Mutational analysis of a nanobody designed against YafQ

The target is the mRNA interferase YafQ.

Target sequence: MKIRTAPTFERNYKALKKKHYDMNKFEVVLDLLLSQDIEQLVYKYKDHALKGNKKGLRELHIENDWLLVYRIDNGCLELWLLATGSHDQVFRNT

Starting nanobody sequence, numbered sequentially along the chain: QVQLVESGGGLVQPGGSLRLSCAASGFDPSRYRLYEMGWFRQAPGQGLEAVAAIFIKSGRTYYADSVKGRFTISRDNSKNTLYLQMNSLRAEDTAVYYCAALVRPPGRGYGVDTYWGQGTLVTVSS

Structure prediction before any mutation:
Amino acid sequence: MKIRTAPTFERNYKALKKKHYDMNKFEVVLDLLLSQDIEQLVYKYKDHALKGNKKGLRELHIENDWLLVYRIDNGCLELWLLATGSHDQVFRNT
Amino acid sequence: QVQLVESGGGLVQPGGSLRLSCAASGFDPSRYRLYEMGWFRQAPGQGLEAVAAIFIKSGRTYYADSVKGRFTISRDNSKNTLYLQMNSLRAEDTAVYYCAALVRPPGRGYGVDTYWGQGTLVTVSS
Repeated sequence: MKIRTAPTFERNYKALKKKHYDMNKFEVVLDLLLSQDIEQLVYKYKDHALKGNKKGLRELHIENDWLLVYRIDNGCLELWLLATGSHDQVFRNT
Repeated sequence: QVQLVESGGGLVQPGGSLRLSCAASGFDPSRYRLYEMGWFRQAPGQGLEAVAAIFIKSGRTYYADSVKGRFTISRDNSKNTLYLQMNSLRAEDTAVYYCAALVRPPGRGYGVDTYWGQGTLVTVSS
């Protein structure tokens, strides 16, 4: 599985790192994604499919207000990291 | 340093079978986490094509549509060896087959590394 990143995710990641978020928590979630540990993603991190105009995307909670939006393509060959951060940051309308 | 060495390639008639092996060495689990292994192939004048993959922890597999039902990927965890059983071989399966491993060192954020073997030639010809 190859990791791909959206420019938005890259900016989000850098901002969280500068704010001294515990990036080890992100790495634990990334390990589960790369391992395709579906049960832990759902049970521990509330992983679920998004609906509506975000259909095809998935969201999980690294923390209560620390989200990761991602997509898996090409039969689990590509992992797209799309956005991460607070609900407002990830779903900003402006 | 991770090294991957493929073997088992050769000349075979259409409808025949081959079993490819990929021996992994130099993997230090304290420095790298292994997530996925797979087989890729490249026919002359063609791009690289993903053939099959296996996710190490879950055991889930992927197959290209062109090989489903004919090829089986498997792994021997105790020997760190990846296999590709290729049955019902066709002329269009002729290619150099590469073993690949997806790893990640801790503390790399979202970075991953892919390690490749040297390749083994499979020729399917009457």

All structures and binding outcomes described here are computed, and none has been measured.

The first step mutates the binder's serine 58 to glutamate and glycine 109 to leucine. In the starting design, which is the initial reference, Ser58 in CDR2 grazes target Ser35 and Gln36, and the Gly109 backbone in CDR3 hydrogen-bonds to target Glu27. With both mutations in place, predicted binding is weaker than for the reference, and neither is kept. The variant has no reliably modelled binding mode, and the two effects cannot be separated.

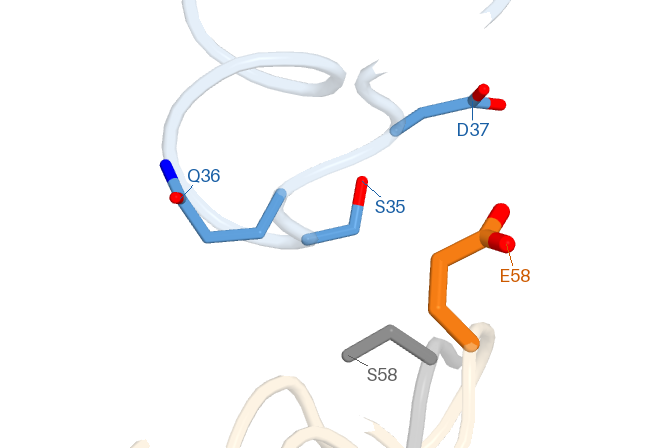
Serine 58 to glutamate, with the old side chain in gray, the new one in orange, and target Ser35, Gln36 and Asp37 in blue. Here and below, any dashes link polar atoms that lie close in one sampled model; the text goes by what most predictions agree on, which may be fewer bonds.

Step 2 mutates arginine 104 to lysine in CDR3. Arg104 lies against a target helix, forming salt bridges with Glu27 and Asp31, hydrogen-bonding to the Glu27 backbone and touching Leu30. The mutation leaves the nanobody a stronger predicted binder, and this variant becomes the reference. Lys104 retains only the Glu27 salt bridge and the Leu30 contact. Its positive tip and aliphatic stem suit these neighbors, but the contacts do not explain its advantage over arginine.

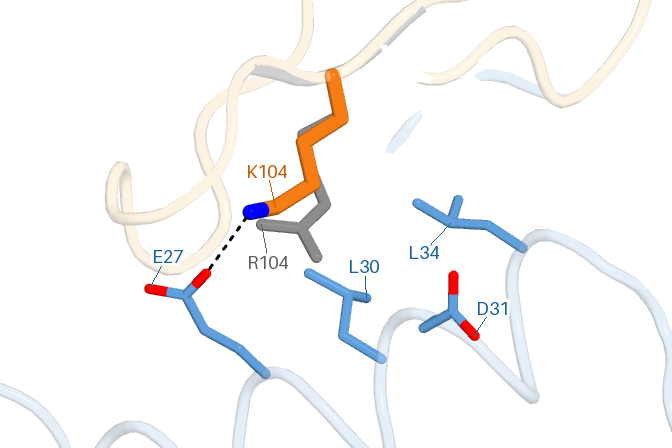
Arginine 104 to lysine, beside target Glu27, Leu30, Asp31 and Leu34.

Step 3 mutates tyrosine 110 to glutamate. Tyr110, in CDR3, rests on a largely nonpolar target patch formed by Thr5, Phe9, Tyr13, Phe26 and Leu81. The variant shows greatly reduced predicted binding and is discarded. Its placement on the target is uncertain, but a short, charged side chain is probably a poor substitute for a ring among aromatic neighbors.

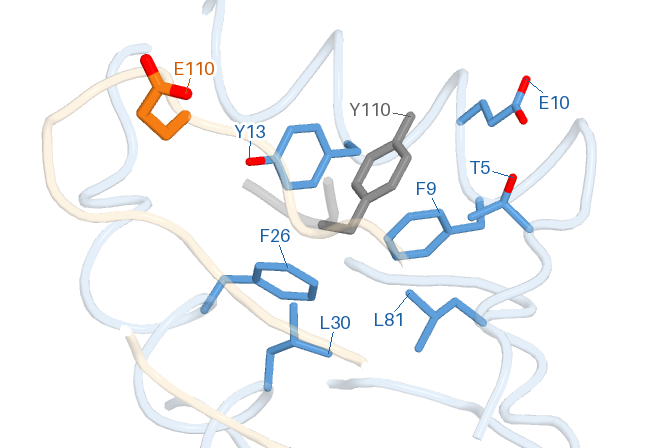
Tyrosine 110 to glutamate, overlaid on the reference pose near target Phe9, Tyr13 and Phe26.

Step 4 mutates tyrosine 110 to arginine, replacing the same ring against target Phe9, Tyr13 and Phe26. With arginine in place, computed binding is far weaker than for the reference, so Tyr110 stays. Again no dependable complex emerges. Together with the glutamate result, this suggests that burying a charge of either sign on this patch is costly.

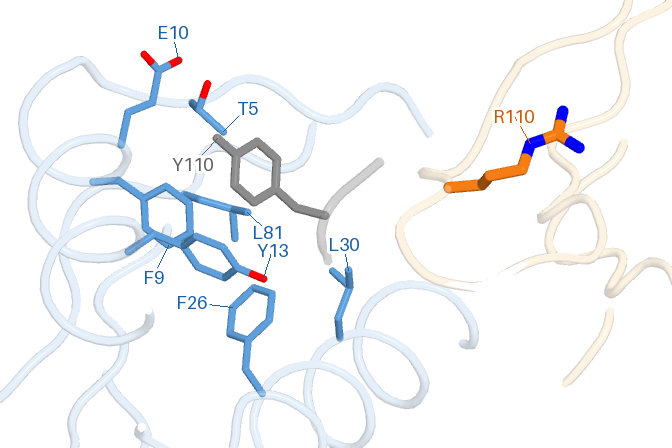
Tyrosine 110 to arginine, overlaid on the reference pose near target Phe9, Glu10, Tyr13 and Phe26.

Step 5 mutates tyrosine 62 to histidine in CDR2, where Tyr62 lies against target Gly75 and Leu77. The mutation leaves the nanobody an equally good binder in the prediction, and the reference is unchanged. His62 hydrogen-bonds to the backbone of target Gly75 and touches Gly75 and Cys76. A smaller polar ring appears to serve this target loop about as well.

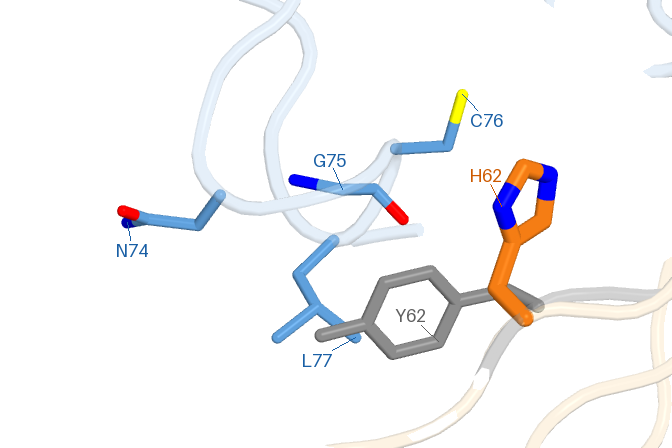
Tyrosine 62 to histidine, beside target Asn74, Gly75, Cys76 and Leu77.

Step 6 mutates glycine 109 to asparagine, at the position whose backbone bonds to target Glu27. The variant shows sharply reduced binding in the model and is dropped. No trustworthy contacts can be assigned. Glycine needs little room and adopts backbone angles that most residues disfavor, and either property may matter to the fit of CDR3.

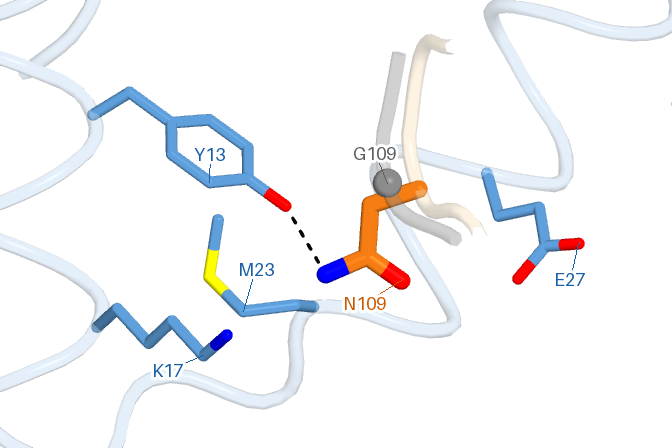
Glycine 109 to asparagine, near target Tyr13, Lys17, Met23 and Glu27.

Step 7 mutates tyrosine 35 to leucine in CDR1. Tyr35 hydrogen-bonds to target Asp31 and lies along the helix at Asp31, Leu34 and Ser35. With leucine in place, binding is predicted to be far weaker than for the reference, which keeps Tyr35. The variant cannot be placed with confidence. Leucine has neither the hydroxyl nor the long, flat ring, so nonpolar character alone seems insufficient here.

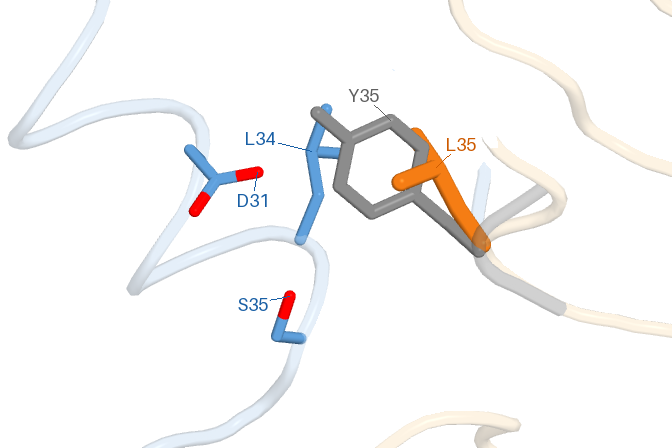
Tyrosine 35 to leucine, overlaid on the reference pose beside target Asp31, Leu34 and Ser35.

Step 8 mutates glycine 109 to proline, again altering a backbone partner of target Glu27. This leaves the nanobody a weaker predicted binder and is not retained. Pro109 touches target Tyr13, but binder residues 104, 107 and 109 all lose their bonds to Glu27, and Lys104 leaves target Leu30. CDR2 gains contacts with target Ser35 and Gln36. Proline is rigid and has no backbone amide hydrogen, which probably disturbs the loop arrangement that glycine allows.

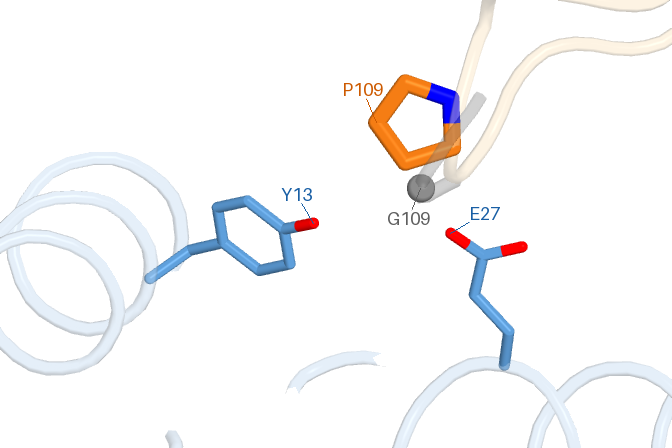
Glycine 109 to proline, with target Tyr13 and Glu27.

Step 9 mutates serine 58 to valine. In the reference, Ser58 makes only marginal contact with target Ser35. The variant shows improved predicted binding and becomes the reference, now carrying Lys104 and Val58. Val58 rests against target Asp37, while binder Phe55 loses contact with target Cys76. The branched, uncharged side chain may fill space beside the target loop that serine leaves open.

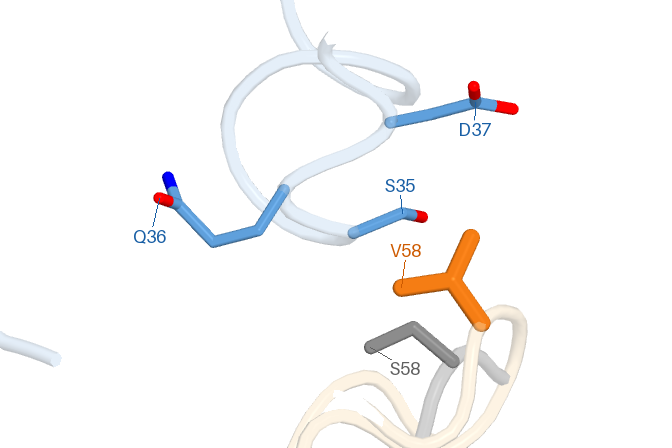
Serine 58 to valine, beside target Ser35, Gln36 and Asp37.

Step 10 mutates arginine 60 to isoleucine and tyrosine 62 to leucine, both in CDR2. Arg60 skims target Gln36 and Ile38, while Tyr62 touches target Gly75 and hydrogen-bonds to its backbone. With this pair in place, modelled binding is far weaker than for the reference, and both are rejected. The bound arrangement is unresolved. Leucine lacks the polar ring shared by tyrosine and histidine, but the loss of Arg60 could equally be responsible.

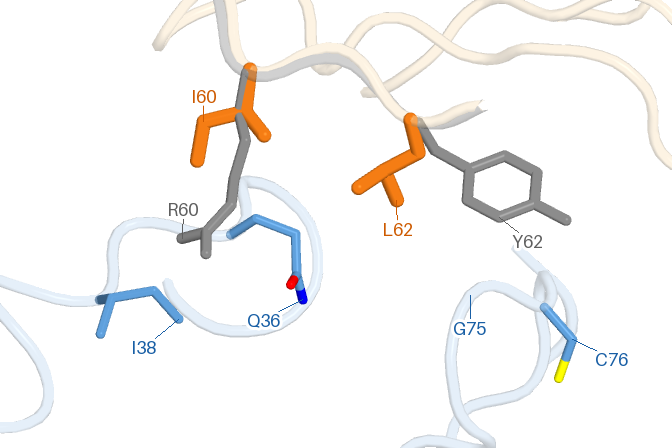
Arginine 60 to isoleucine and tyrosine 62 to leucine, overlaid on the reference pose near target Gln36, Ile38, Gly75 and Cys76.

Step 11 mutates valine 112 to tryptophan in CDR3, where Val112 touches Ile3 on a target strand. The mutation leaves the nanobody a much weaker binder in the model, so Val112 stays. Trp112 reaches target Ile3, Thr5, Phe26, Leu30 and Leu81, but binder Tyr110, Lys104 and Val58 lose their respective contacts with target Leu81, Leu30 and Asp37. The large indole probably competes for the space that Tyr110 uses and unsettles the wider interface.

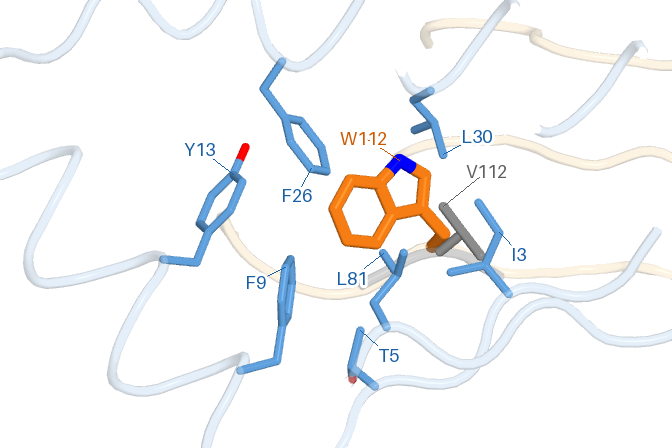
Valine 112 to tryptophan, with the reference binder overlaid on the new pose near target Ile3, Thr5, Phe26, Leu30 and Leu81.

Step 12 mutates tyrosine 110 to methionine, removing the ring that meets target Thr5, Phe9, Tyr13, Phe26 and Leu81. The variant shows essentially unchanged predicted binding and is not adopted. Met110 covers much the same patch, exchanging Leu81 for Leu30, and among other shifts binder Gly107 loses its bond to target Glu27. The patch thus appears to need nonpolar bulk more than an aromatic ring as such.

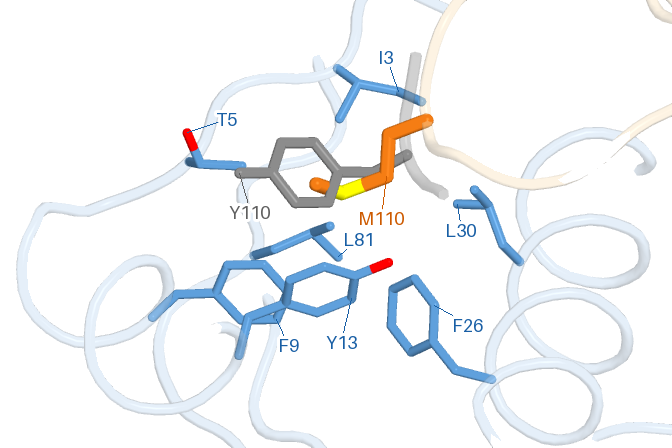
Tyrosine 110 to methionine, among target Thr5, Phe9, Tyr13, Phe26 and Leu30.

Step 13 mutates tyrosine 110 to histidine on the same nonpolar target patch. With histidine in place, expected binding is weaker than for the reference, and the mutation is set aside. His110 leaves the patch and only brushes target Glu27. Binder Gly107 and Gly109 lose their bonds to Glu27, and Lys104 loses target Leu30. Histidine is probably too small and polar to hold the loop on this surface.

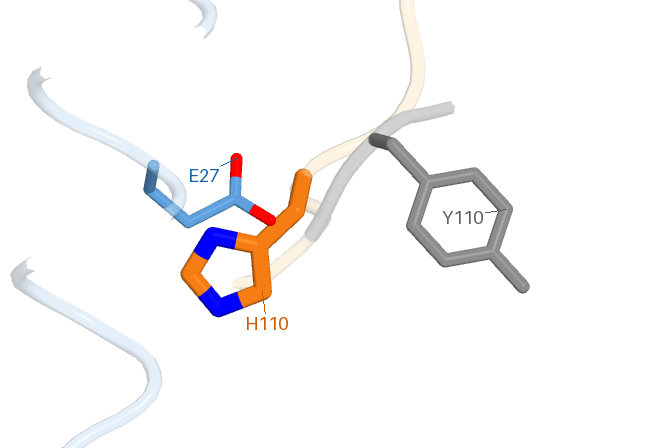
Tyrosine 110 to histidine, with the reference binder overlaid on the new pose near target Glu27.

Step 14 mutates tyrosine 35 to valine and returns valine 58 to serine. Tyr35 engages target Asp31, Leu34 and Ser35, and Val58 touches target Asp37. The variant shows greatly reduced computed binding and is discarded. Neither new residue holds a consistent contact, and the nanobody shifts, losing interactions with target Asp37, Leu30 and Leu81. Steps 7 and 9 suggest that both mutations may contribute, although their shares are unknown.

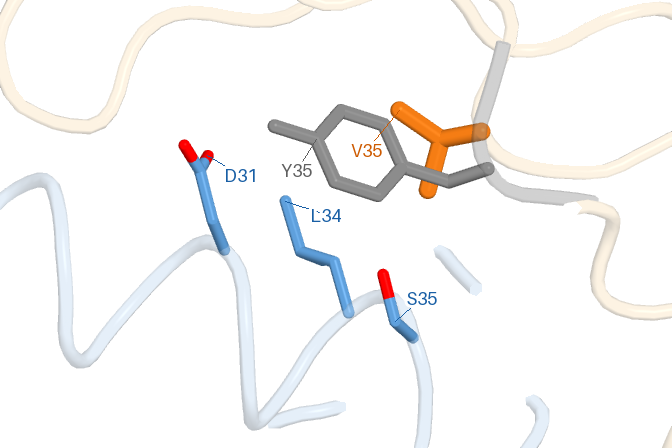
Tyrosine 35 to valine, with target Asp31, Leu34 and Ser35.

Step 15 mutates lysine 57 to glutamine in CDR2. Lys57 touches target Ser35 and forms a salt bridge with target Asp37. The mutation leaves the nanobody a comparable predicted binder, and the reference keeps Lys57. Gln57 preserves the Ser35 contact without the salt bridge, while binder Tyr62 gains a hydrogen bond to the backbone of target Asn74. Either the salt bridge contributes little or the new bond may offset its loss.

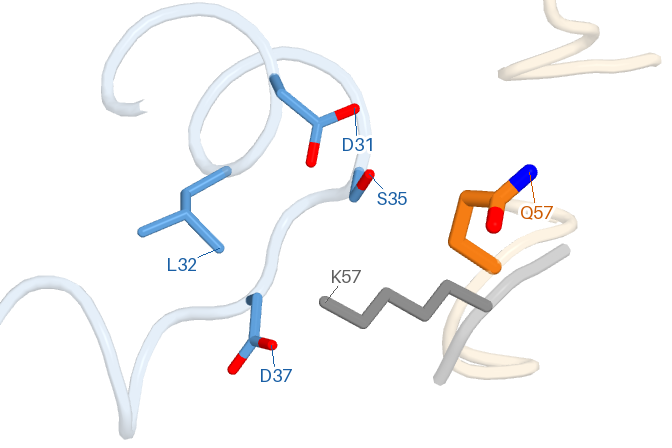
Lysine 57 to glutamine, near target Asp31, Leu32, Ser35 and Asp37.

Step 16 mutates arginine 33 to glutamine in CDR1, where Arg33 forms a salt bridge with target Asp31. With glutamine in place, predicted binding is about the same as for the reference, which stands. Gln33 hydrogen-bonds to Asp31, binder Lys57 moves its salt bridge from target Asp37 to Asp31, and Tyr62 again bonds to target Asn74. This rearrangement may explain why the charge at position 33 is dispensable.

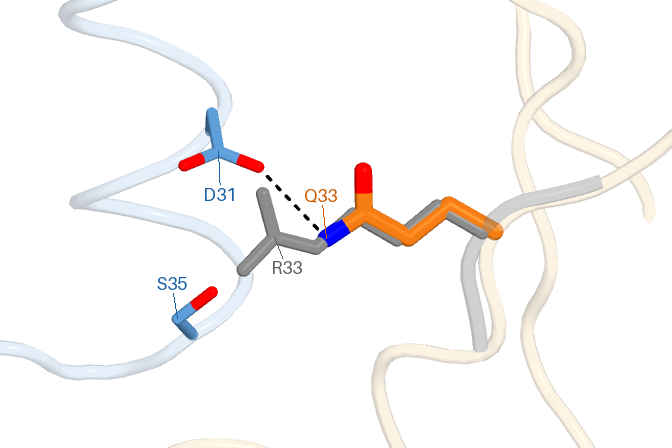
Arginine 33 to glutamine, beside target Asp31 and Ser35.

Step 17 mutates arginine 31 to lysine in CDR1 and threonine 114 to tyrosine in CDR3. Neither original residue has a persistent contact with the target. The variant shows improved predicted binding and becomes the reference with both mutations. Lys31 remains unengaged, whereas Tyr114 lies against target Met1 and Lys2 and hydrogen-bonds to the Met1 backbone. Binder Tyr62 gains the bond to target Asn74, and Glu36 loses its packing against Met1. The longer reach of tyrosine is a plausible cause, but no variant isolates it.

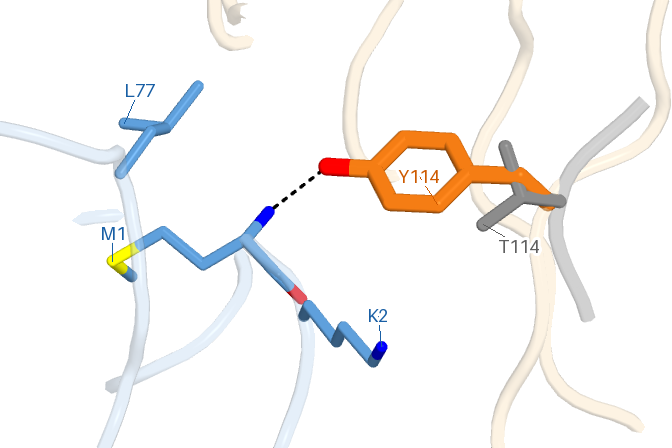
Threonine 114 to tyrosine, near target Met1, Lys2 and Leu77.

Step 18 mutates tyrosine 110 to phenylalanine, removing the hydroxyl from the ring that contacts target Thr5, Phe9, Tyr13, Phe26 and Leu81. This leaves the nanobody about as good a binder in the model, and Tyr110 is retained. Phe110 keeps those contacts and adds target Ile3 and Leu30. Binder Arg108 gains contacts with target Met23, Asn24 and Glu27, while Gly107 loses target Glu27 and Tyr114 loses target Lys2. The hydroxyl appears unnecessary.

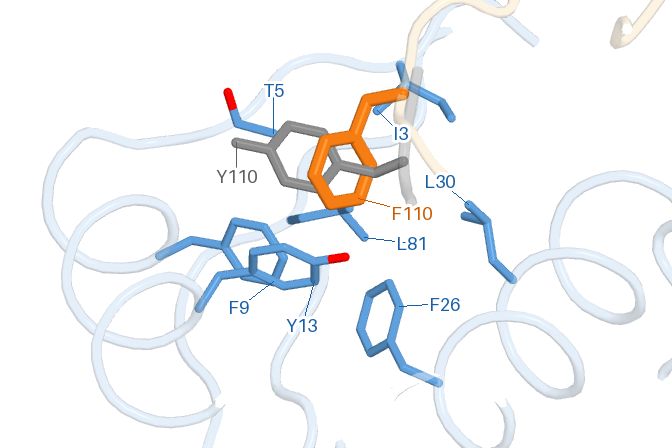
Tyrosine 110 to phenylalanine, among target Ile3, Phe9, Tyr13, Phe26 and Leu30.

The best design overall carries arginine 31 to lysine, serine 58 to valine, arginine 104 to lysine and threonine 114 to tyrosine. It is predicted to bind far better than the starting design, and its interface is modelled with confidence.

Final sequence: QVQLVESGGGLVQPGGSLRLSCAASGFDPSKYRLYEMGWFRQAPGQGLEAVAAIFIKVGRTYYADSVKGRFTISRDNSKNTLYLQMNSLRAEDTAVYYCAALVKPPGRGYGVDYYWGQGTLVTVSS

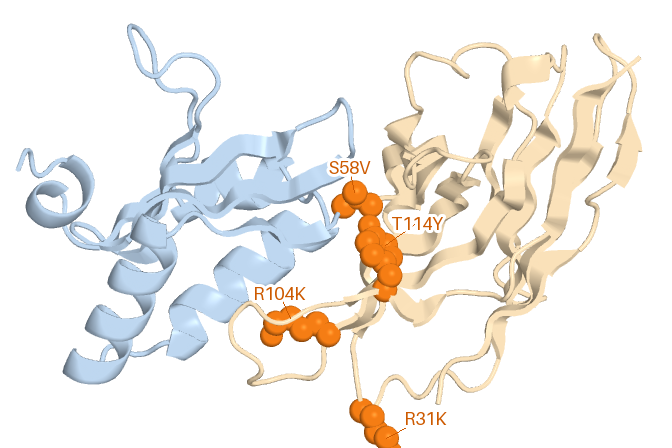
The final complex, with YafQ in pale blue, the nanobody in pale orange, and the side chains that differ from the start as orange spheres.

Against YafQ, the predictions favor a sizeable, mostly nonpolar residue at binder position 110, such as tyrosine, phenylalanine or methionine, covering the target patch around Phe9, Tyr13 and Phe26. Beside it, they favor a compact valine at 112 and glycine at 109, whose backbone joins Gly107 and Lys104 in engaging target Glu27. Lysine is preferred to arginine at 104, and tyrosine at 35 is favored against the target helix at Asp31 and Leu34.

Around this core, the predictions favor valine at 58 beside target Asp37 and accept tyrosine or histidine at 62 near target Gly75. Tyrosine at 114, tested only together with Lys31, extends the interface at target Met1 and Lys2. Positions 33 and 57 each tolerate glutamine, although the two were not changed together. The predictions argue against charge or histidine at 110, replacement of Gly109, aliphatic residues at 35, tryptophan at 112, and paired aliphatic substitutions at 60 and 62. Added contacts do not by themselves improve predicted binding, particularly when they displace existing ones.